Side-chain swaps in an antibody Fv against a Micrococcales S4 domain protein

This site on the RNA-binding S4 domain-containing protein from Micrococcales posed a mixed chemical problem. Leucines and valines lay among glutamates, arginines and polar loops, so a binder had to cover greasy surface without stranding charges or hydrogen-bonding groups away from water.

Target sequence: MSNDASSPHLSIRDDMIRLGQLLKLASLAEDGVEAKALIDNGLVRVNGEIEERRGRQVHPGDTVSVNGVTLRIVRG

Starting Fv: VH: EVQLVQSGAEVKKPGASVKVSCKASGYIFTWFSMHWVRQAPGQGLEWIGGILAFFGFKIYRRKFQGRVTMTADTSTSTVYMELSSLRSEDTAVYYCARFGLQALAYWGQGTLVTVSS VL: DVQVTQSPSSLSASVGDRVTITCRSSQSLLESKGGSFLSWYLHKPGKAPQLLIYEVSNRASGVPDRFSGSGSGTDFTLTISSLQPEDFATYYCMQLHANILTFGQGTKVEIK

All structures were predicted, and the binding outcomes were computed from them rather than measured. HC and LC mark the antibody's heavy and light chains, each numbered sequentially, and residues without a prefix belong to the target. The parent means the best design going into a round.

1. The Fv bearing HC Trp31→Tyr/HC Phe55→Tyr was predicted to engage the target far less tightly than the parent. In CDR-H1, HC Trp31 had hydrogen-bonded to Glu34 and rested against Ala37, Leu38, Asn41 and Leu43, while HC Phe55 in CDR-H2 had covered Ser27, Leu28 and Ala29. The variant could not be placed reliably. Tyrosine may have been a poor substitute for the broad indole, but neither swap was tested alone.

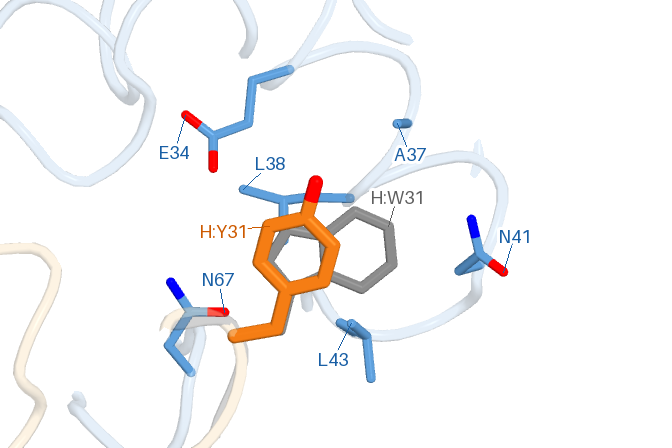
HC Trp31→Tyr laid onto the parent's pose, with the old side chain gray, the new one orange, and target residues including Glu34, Leu38 and Leu43 blue. In every panel, a dashed line is a polar contact in that particular model; the description keeps to bonds found in a majority of the models.

2. HC Ser33→Phe/HC Leu52→Tyr amounted to a large predicted setback. HC Ser33 in CDR-H1 had shared a backbone hydrogen bond with Asn67, and HC Leu52 in CDR-H2 had touched Val69. No dependable binding geometry emerged, possibly because the aromatic rings crowded this stretch of the target.

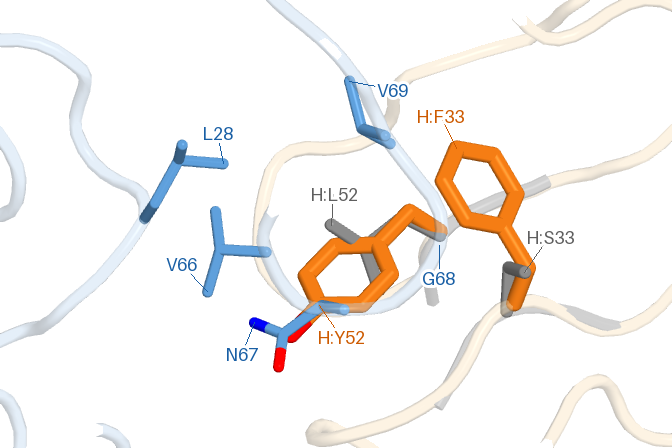
HC Ser33→Phe/HC Leu52→Tyr overlaid on the parent's pose near Asn67, Gly68 and Val69.

3. Next came HC Phe57→Trp/LC Ala98→Asp, and the predicted call was enhanced binding. In CDR-H2, HC Trp57 kept the old contact with Val69 and also reached Pro8, although HC Trp31 lost Asn41. LC Ala98 in CDR-L3 had only grazed Ser7, and the aspartate found no consistent partner. An indole against a proline ring was a plausible source of the gain, though it was not isolated. Both swaps were carried forward.

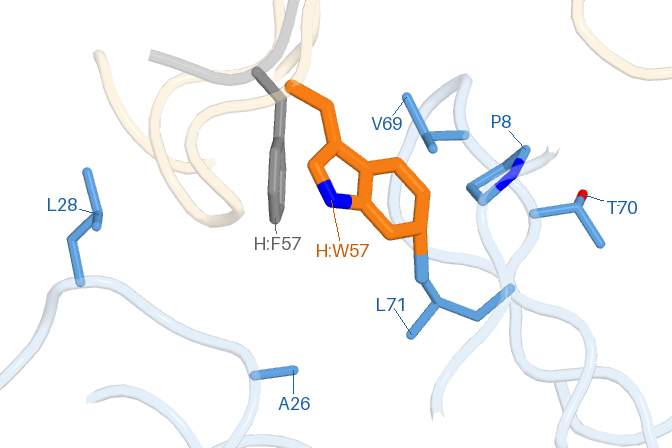
HC Phe57→Trp with Pro8, Leu28 and Val69.

4. HC Ser33→Met/LC Lys33→Asn was a large loss for modelled binding. In the parent, HC Ser33 hydrogen-bonded to the Asn67 backbone, while LC Lys33 in CDR-L1 lay against Asn47 and Thr63 and bonded to the latter through its own backbone. The variant's placement was too uncertain to show whether the bulkier methionine or the shorter asparagine did more harm.

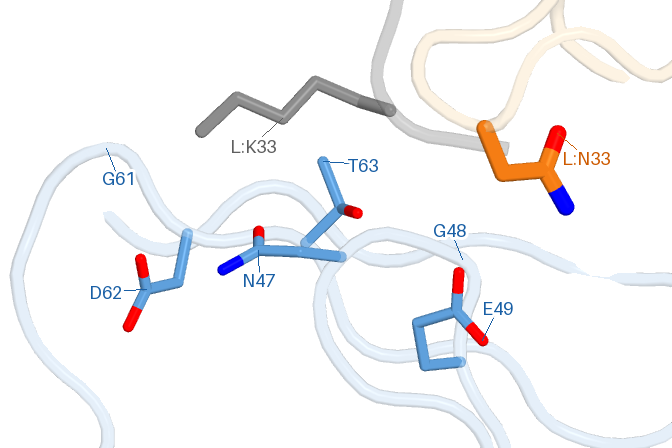
LC Lys33→Asn overlaid on the parent's pose near Asn47, Gly48 and Thr63.

5. The Fv carrying HC Phe32→Gln/LC Asn99→Arg underperformed the parent by a wide computed margin. The CDR-H1 ring had leaned on Leu43 and Asn67, and the CDR-L3 asparagine had hydrogen-bonded to the Thr70 backbone. With no trustworthy pose, lost nonpolar cover and an overlong hydrogen-bond donor both remained possible causes.

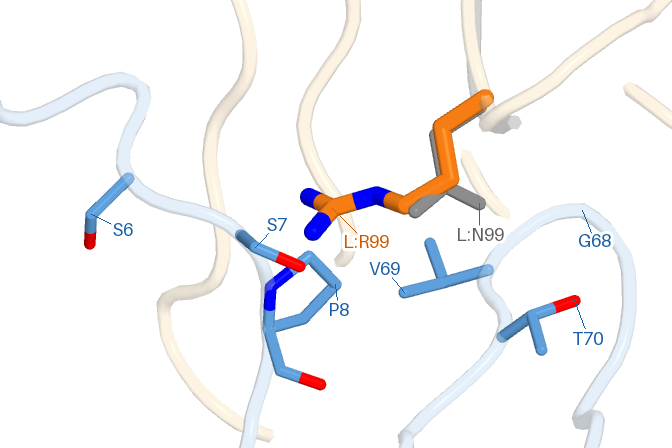
LC Asn99→Arg overlaid on the parent's pose near Ser6, Ser7 and Thr70.

6. With HC Thr30→Ser/HC Phe32→Ile, the Fv was expected to bind much more weakly than the parent. HC Thr30 had hydrogen-bonded to Glu34, and HC Phe32 had contacted Leu43 and Asn67. Although the swaps preserved a hydroxyl and a hydrophobe, no convincing complex resulted. Together with round 5, this hinted that the flat ring of HC Phe32 mattered.

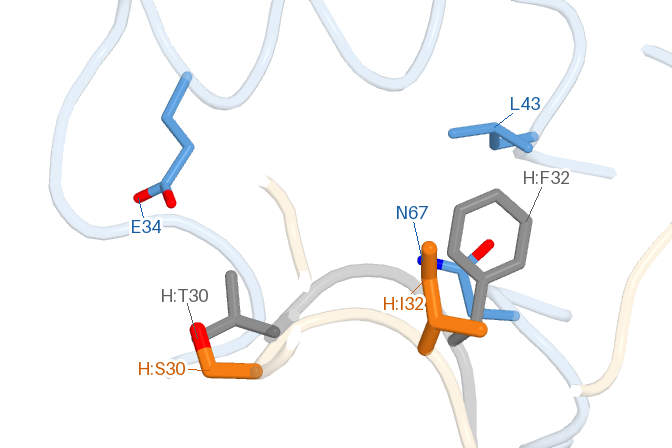
HC Thr30→Ser/HC Phe32→Ile with Glu34, Leu43 and Asn67.

7. The computed verdict on HC Leu52→Tyr/HC Trp57→Tyr was a setback. Both tyrosines kept Val69, and HC Tyr52 added Val66, but HC Tyr57 no longer reached Pro8. Backbone hydrogen bonds from HC Ser33 to Asn67 and from LC Lys33 to Thr63 also disappeared. These losses apparently outweighed a new salt bridge between LC Asp98 and Arg72 and the return of HC Trp31 to Asn41.

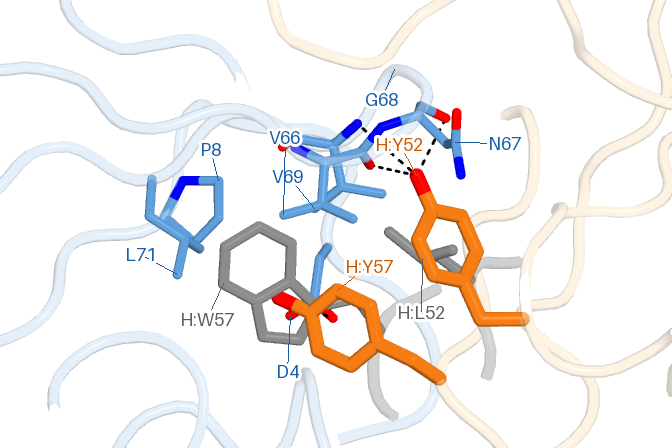
HC Leu52→Tyr/HC Trp57→Tyr with Pro8, Val66 and Val69.

8. For HC Phe54→Lys/HC Lys58→Thr, the prediction was stronger binding. HC Phe54 in CDR-H2 had sat against Ser27, Glu34 and Leu38, with a backbone hydrogen bond to Leu28. The lysine instead ran along Leu28 and Ala29 and formed salt bridges with Glu30 and Glu34, which probably suited this acidic patch better than a neutral ring. HC position 58 only brushed the target's N-terminal segment before and after. Elsewhere, HC Trp31 picked up Asn41 and HC Ile59 met Ala5. Both swaps entered the parent.

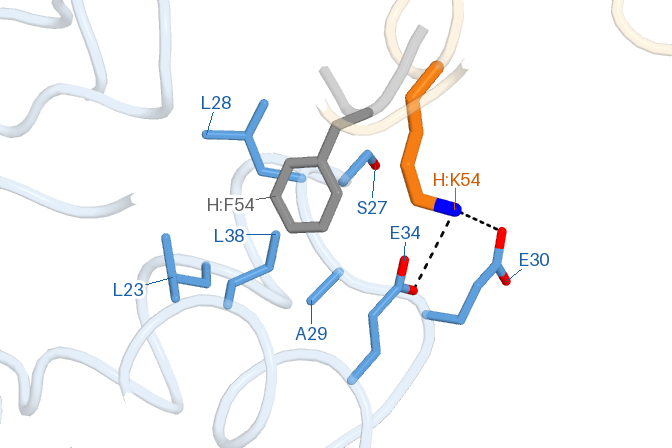
HC Phe54→Lys with Leu28, Ala29, Glu30 and Glu34.

9. HC Ser33→Met/LC Lys33→Asn, repeated on this parent, was a loss for predicted binding. HC Met33 contacted Gly68 and Val69 in place of the backbone bond to Asn67. LC Asn33 gave up the Thr63 bond for one to the Gly48 backbone and also touched Glu49. HC Trp31 and HC Trp57 gained contacts, but HC Lys54 left Leu28 and Ala29 and HC Phe55 left Ala26, suggesting that the rearrangement cost CDR-H2 some of its fit.

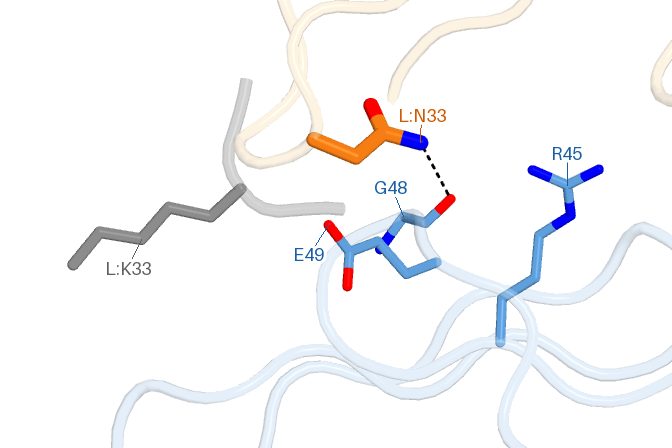
LC Lys33→Asn near Arg45, Gly48 and Glu49, with the parent laid onto the new pose.

10. The variant carrying HC Lys54→Leu/HC Phe99→His fell far short of the parent in modelled binding. HC Leu54 still touched Leu28 but could not pair with Glu30 or Glu34, and the binder's contacts with Ala29, Ala26 and Ala5 went too. In CDR-H3, HC His99 met Asn67 and Gly68 as the phenylalanine had. The missing positive charge was the likelier cause, though histidine may have contributed.

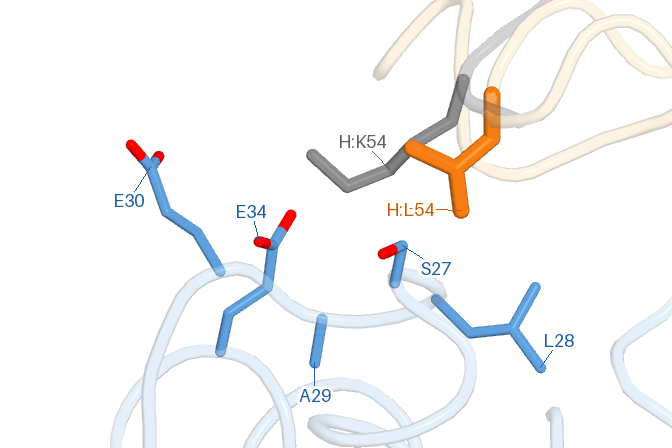
HC Lys54→Leu with Leu28, Glu30 and Glu34.

11. The Fv bearing HC Phe55→Ile/HC Gly100→Gln was predicted to engage the target far more tightly than the parent. HC Ile55 retained Ser27 and Leu28 and exchanged Ala26 for Met1, while HC position 100 in CDR-H3 only skimmed Asn67 either way. HC Ser33 gained contact with Gly68, and HC Lys54 lost Ala29. A branched aliphatic chain may have fitted this loop better, but such modest changes did not explain the size of the gain. Both swaps were kept.

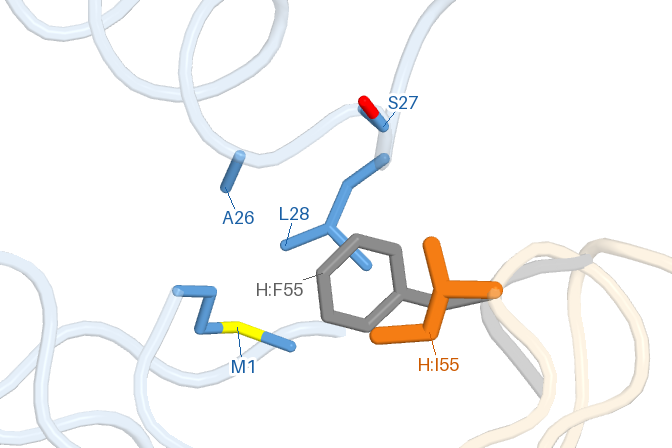
HC Phe55→Ile with Met1, Ala26, Ser27 and Leu28.

12. HC Ser33→Arg/HC Leu52→Val came out as a major computed setback. HC Arg33 stayed against Gly68 and added a hydrogen bond to its backbone, while HC Val52 kept Val69. HC Lys54 regained Ala29, but HC Ile55 lost Leu28. Fitting a long, charged side chain where serine had been may have cost more than the new bond returned.

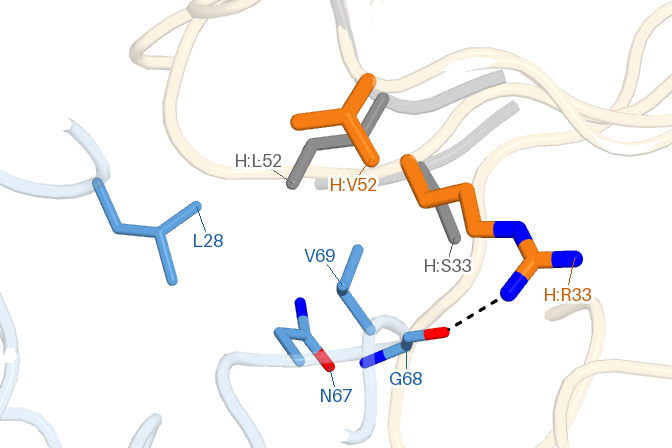
HC Ser33→Arg/HC Leu52→Val with Leu28, Gly68 and Val69.

13. On HC Lys54→Glu/HC Leu101→Ser, the predicted call was sharply reduced binding. The Fv adopted a different pose, with HC Glu54 against Ala37 and the salt bridges to Glu30 and Glu34 gone. HC position 101 in CDR-H3 stayed peripheral, moving from near Asn67 to near Glu52. Repulsion between carboxylates was a reasonable inference and, like round 10, pointed to the value of the lysine.

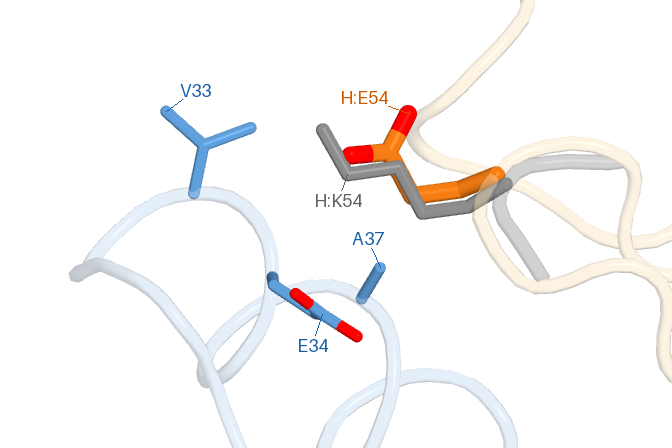
HC Lys54→Glu near Val33, Glu34 and Ala37, with the parent laid onto the new pose.

14. HC Leu52→Val/LC Gly35→Ala was roughly neutral for predicted binding, and the parent stayed. The valine preserved the Val69 contact, and the CDR-L1 alanine settled against Gly48, which glycine had scarcely reached. Since HC Val52 was tolerated here on the same parent, HC Arg33 became the probable culprit in round 12.

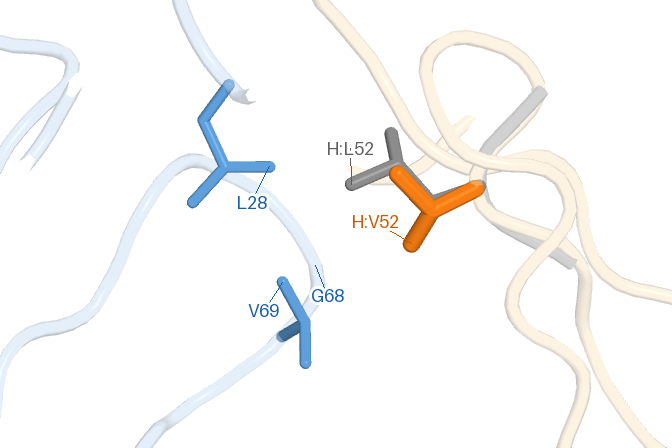
HC Leu52→Val with Leu28, Gly68 and Val69.

15. The Fv carrying HC Gln102→Trp/LC Gly34→Tyr trailed the parent badly in computed binding. HC Trp102 in CDR-H3 kept Arg45 and added Ser65 and Asn67. LC Tyr34 in CDR-L1 pressed on Thr63 and Arg72, whereas glycine had made only glancing contacts, and LC Lys33 also settled against Thr63. The added contacts did not explain the drop. Crowding, or the loss of a loop shape that glycine permits, could have been responsible.

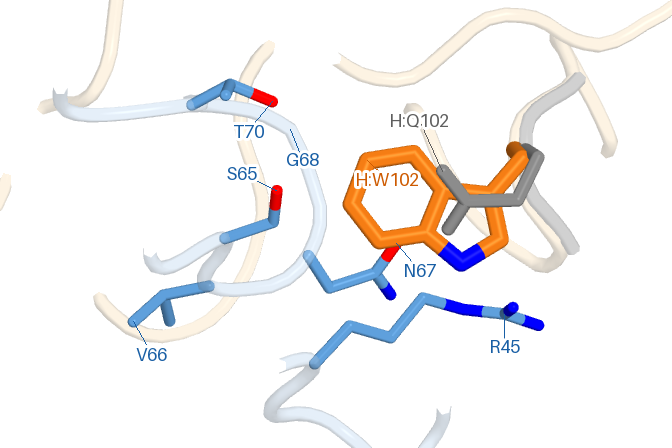
HC Gln102→Trp with Arg45, Ser65 and Asn67.

16. With HC Trp57→Asn/LC Gly34→His, the Fv was expected to hold the target far less tightly than the parent. In an altered pose, HC Asn57 hydrogen-bonded to the Asn67 backbone and still touched Val69, but Pro8 was lost, and LC His34 lay against Glu52. Shrinking the indole echoed round 7 and replacing the glycine echoed round 15, so either swap could have hurt.

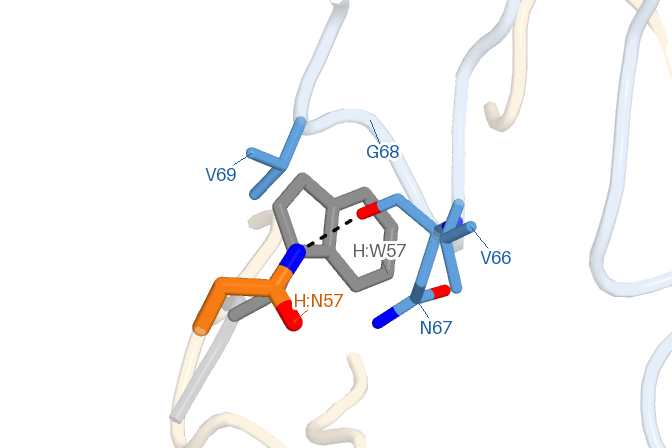
HC Trp57→Asn near Asn67, Gly68 and Val69, with the parent laid onto the new pose.

17. The prediction for HC Ile55→Thr/LC Asn99→Tyr was a large setback. HC Thr55 lost Met1 and hardly reached Ser27 or Leu28. LC Tyr99 kept its hold on Thr70, including the hydrogen bond, and traded a bond to the Ser6 backbone for one to Ser7. Lost nonpolar contact at HC position 55 seemed the simpler explanation, although the tyrosine could not be cleared.

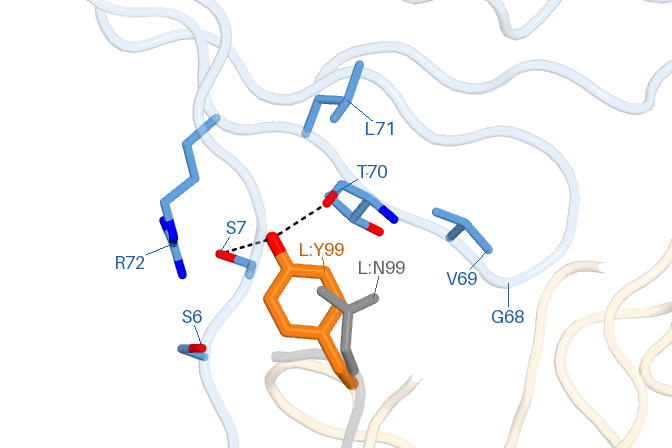
LC Asn99→Tyr with Ser6, Ser7 and Thr70.

The best design overall came from round 11 and was predicted to bind far better than the start, with a confidently modelled interface. It carried HC Phe54→Lys/HC Phe55→Ile/HC Phe57→Trp/HC Lys58→Thr/HC Gly100→Gln/LC Ala98→Asp.

Final Fv: VH: EVQLVQSGAEVKKPGASVKVSCKASGYIFTWFSMHWVRQAPGQGLEWIGGILAKIGWTIYRRKFQGRVTMTADTSTSTVYMELSSLRSEDTAVYYCARFQLQALAYWGQGTLVTVSS VL: DVQVTQSPSSLSASVGDRVTITCRSSQSLLESKGGSFLSWYLHKPGKAPQLLIYEVSNRASGVPDRFSGSGSGTDFTLTISSLQPEDFATYYCMQLHDNILTFGQGTKVEIK

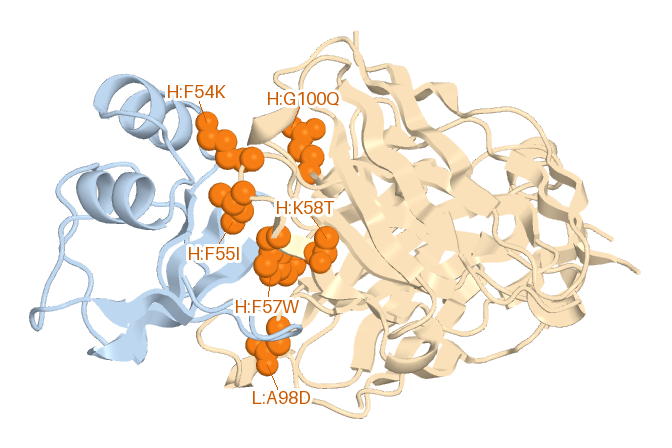
The whole final complex, with the target pale blue, the Fv pale orange, and side chains that differ from the start as orange spheres.

For this target, the predictions favored an interface carried largely by CDR-H1 and CDR-H2. That meant a positive side chain at HC 54 facing Glu30 and Glu34, a branched hydrophobe at HC 55 against Ser27 and Leu28, and tryptophan at HC 57 spanning Pro8 and Val69. Leucine or valine served at HC 52. The favored CDR-H1 kept HC Trp31 on the helix around Leu38, HC Phe32 on Leu43 and a small residue at HC 33. Around this core, LC Glu55 and LC Asp98 paired with Arg45 and Arg72, respectively, and LC Asn99 hydrogen-bonded to the backbone of Ser6 and Thr70.

The predictions disfavored bulk at HC 33 or LC 34, tyrosine at HC 52, a neutral or acidic residue at HC 54, and small polar residues at HC 55 or HC 57, even where new contacts appeared. Because the swaps always came in pairs, each single-position preference remained an inference.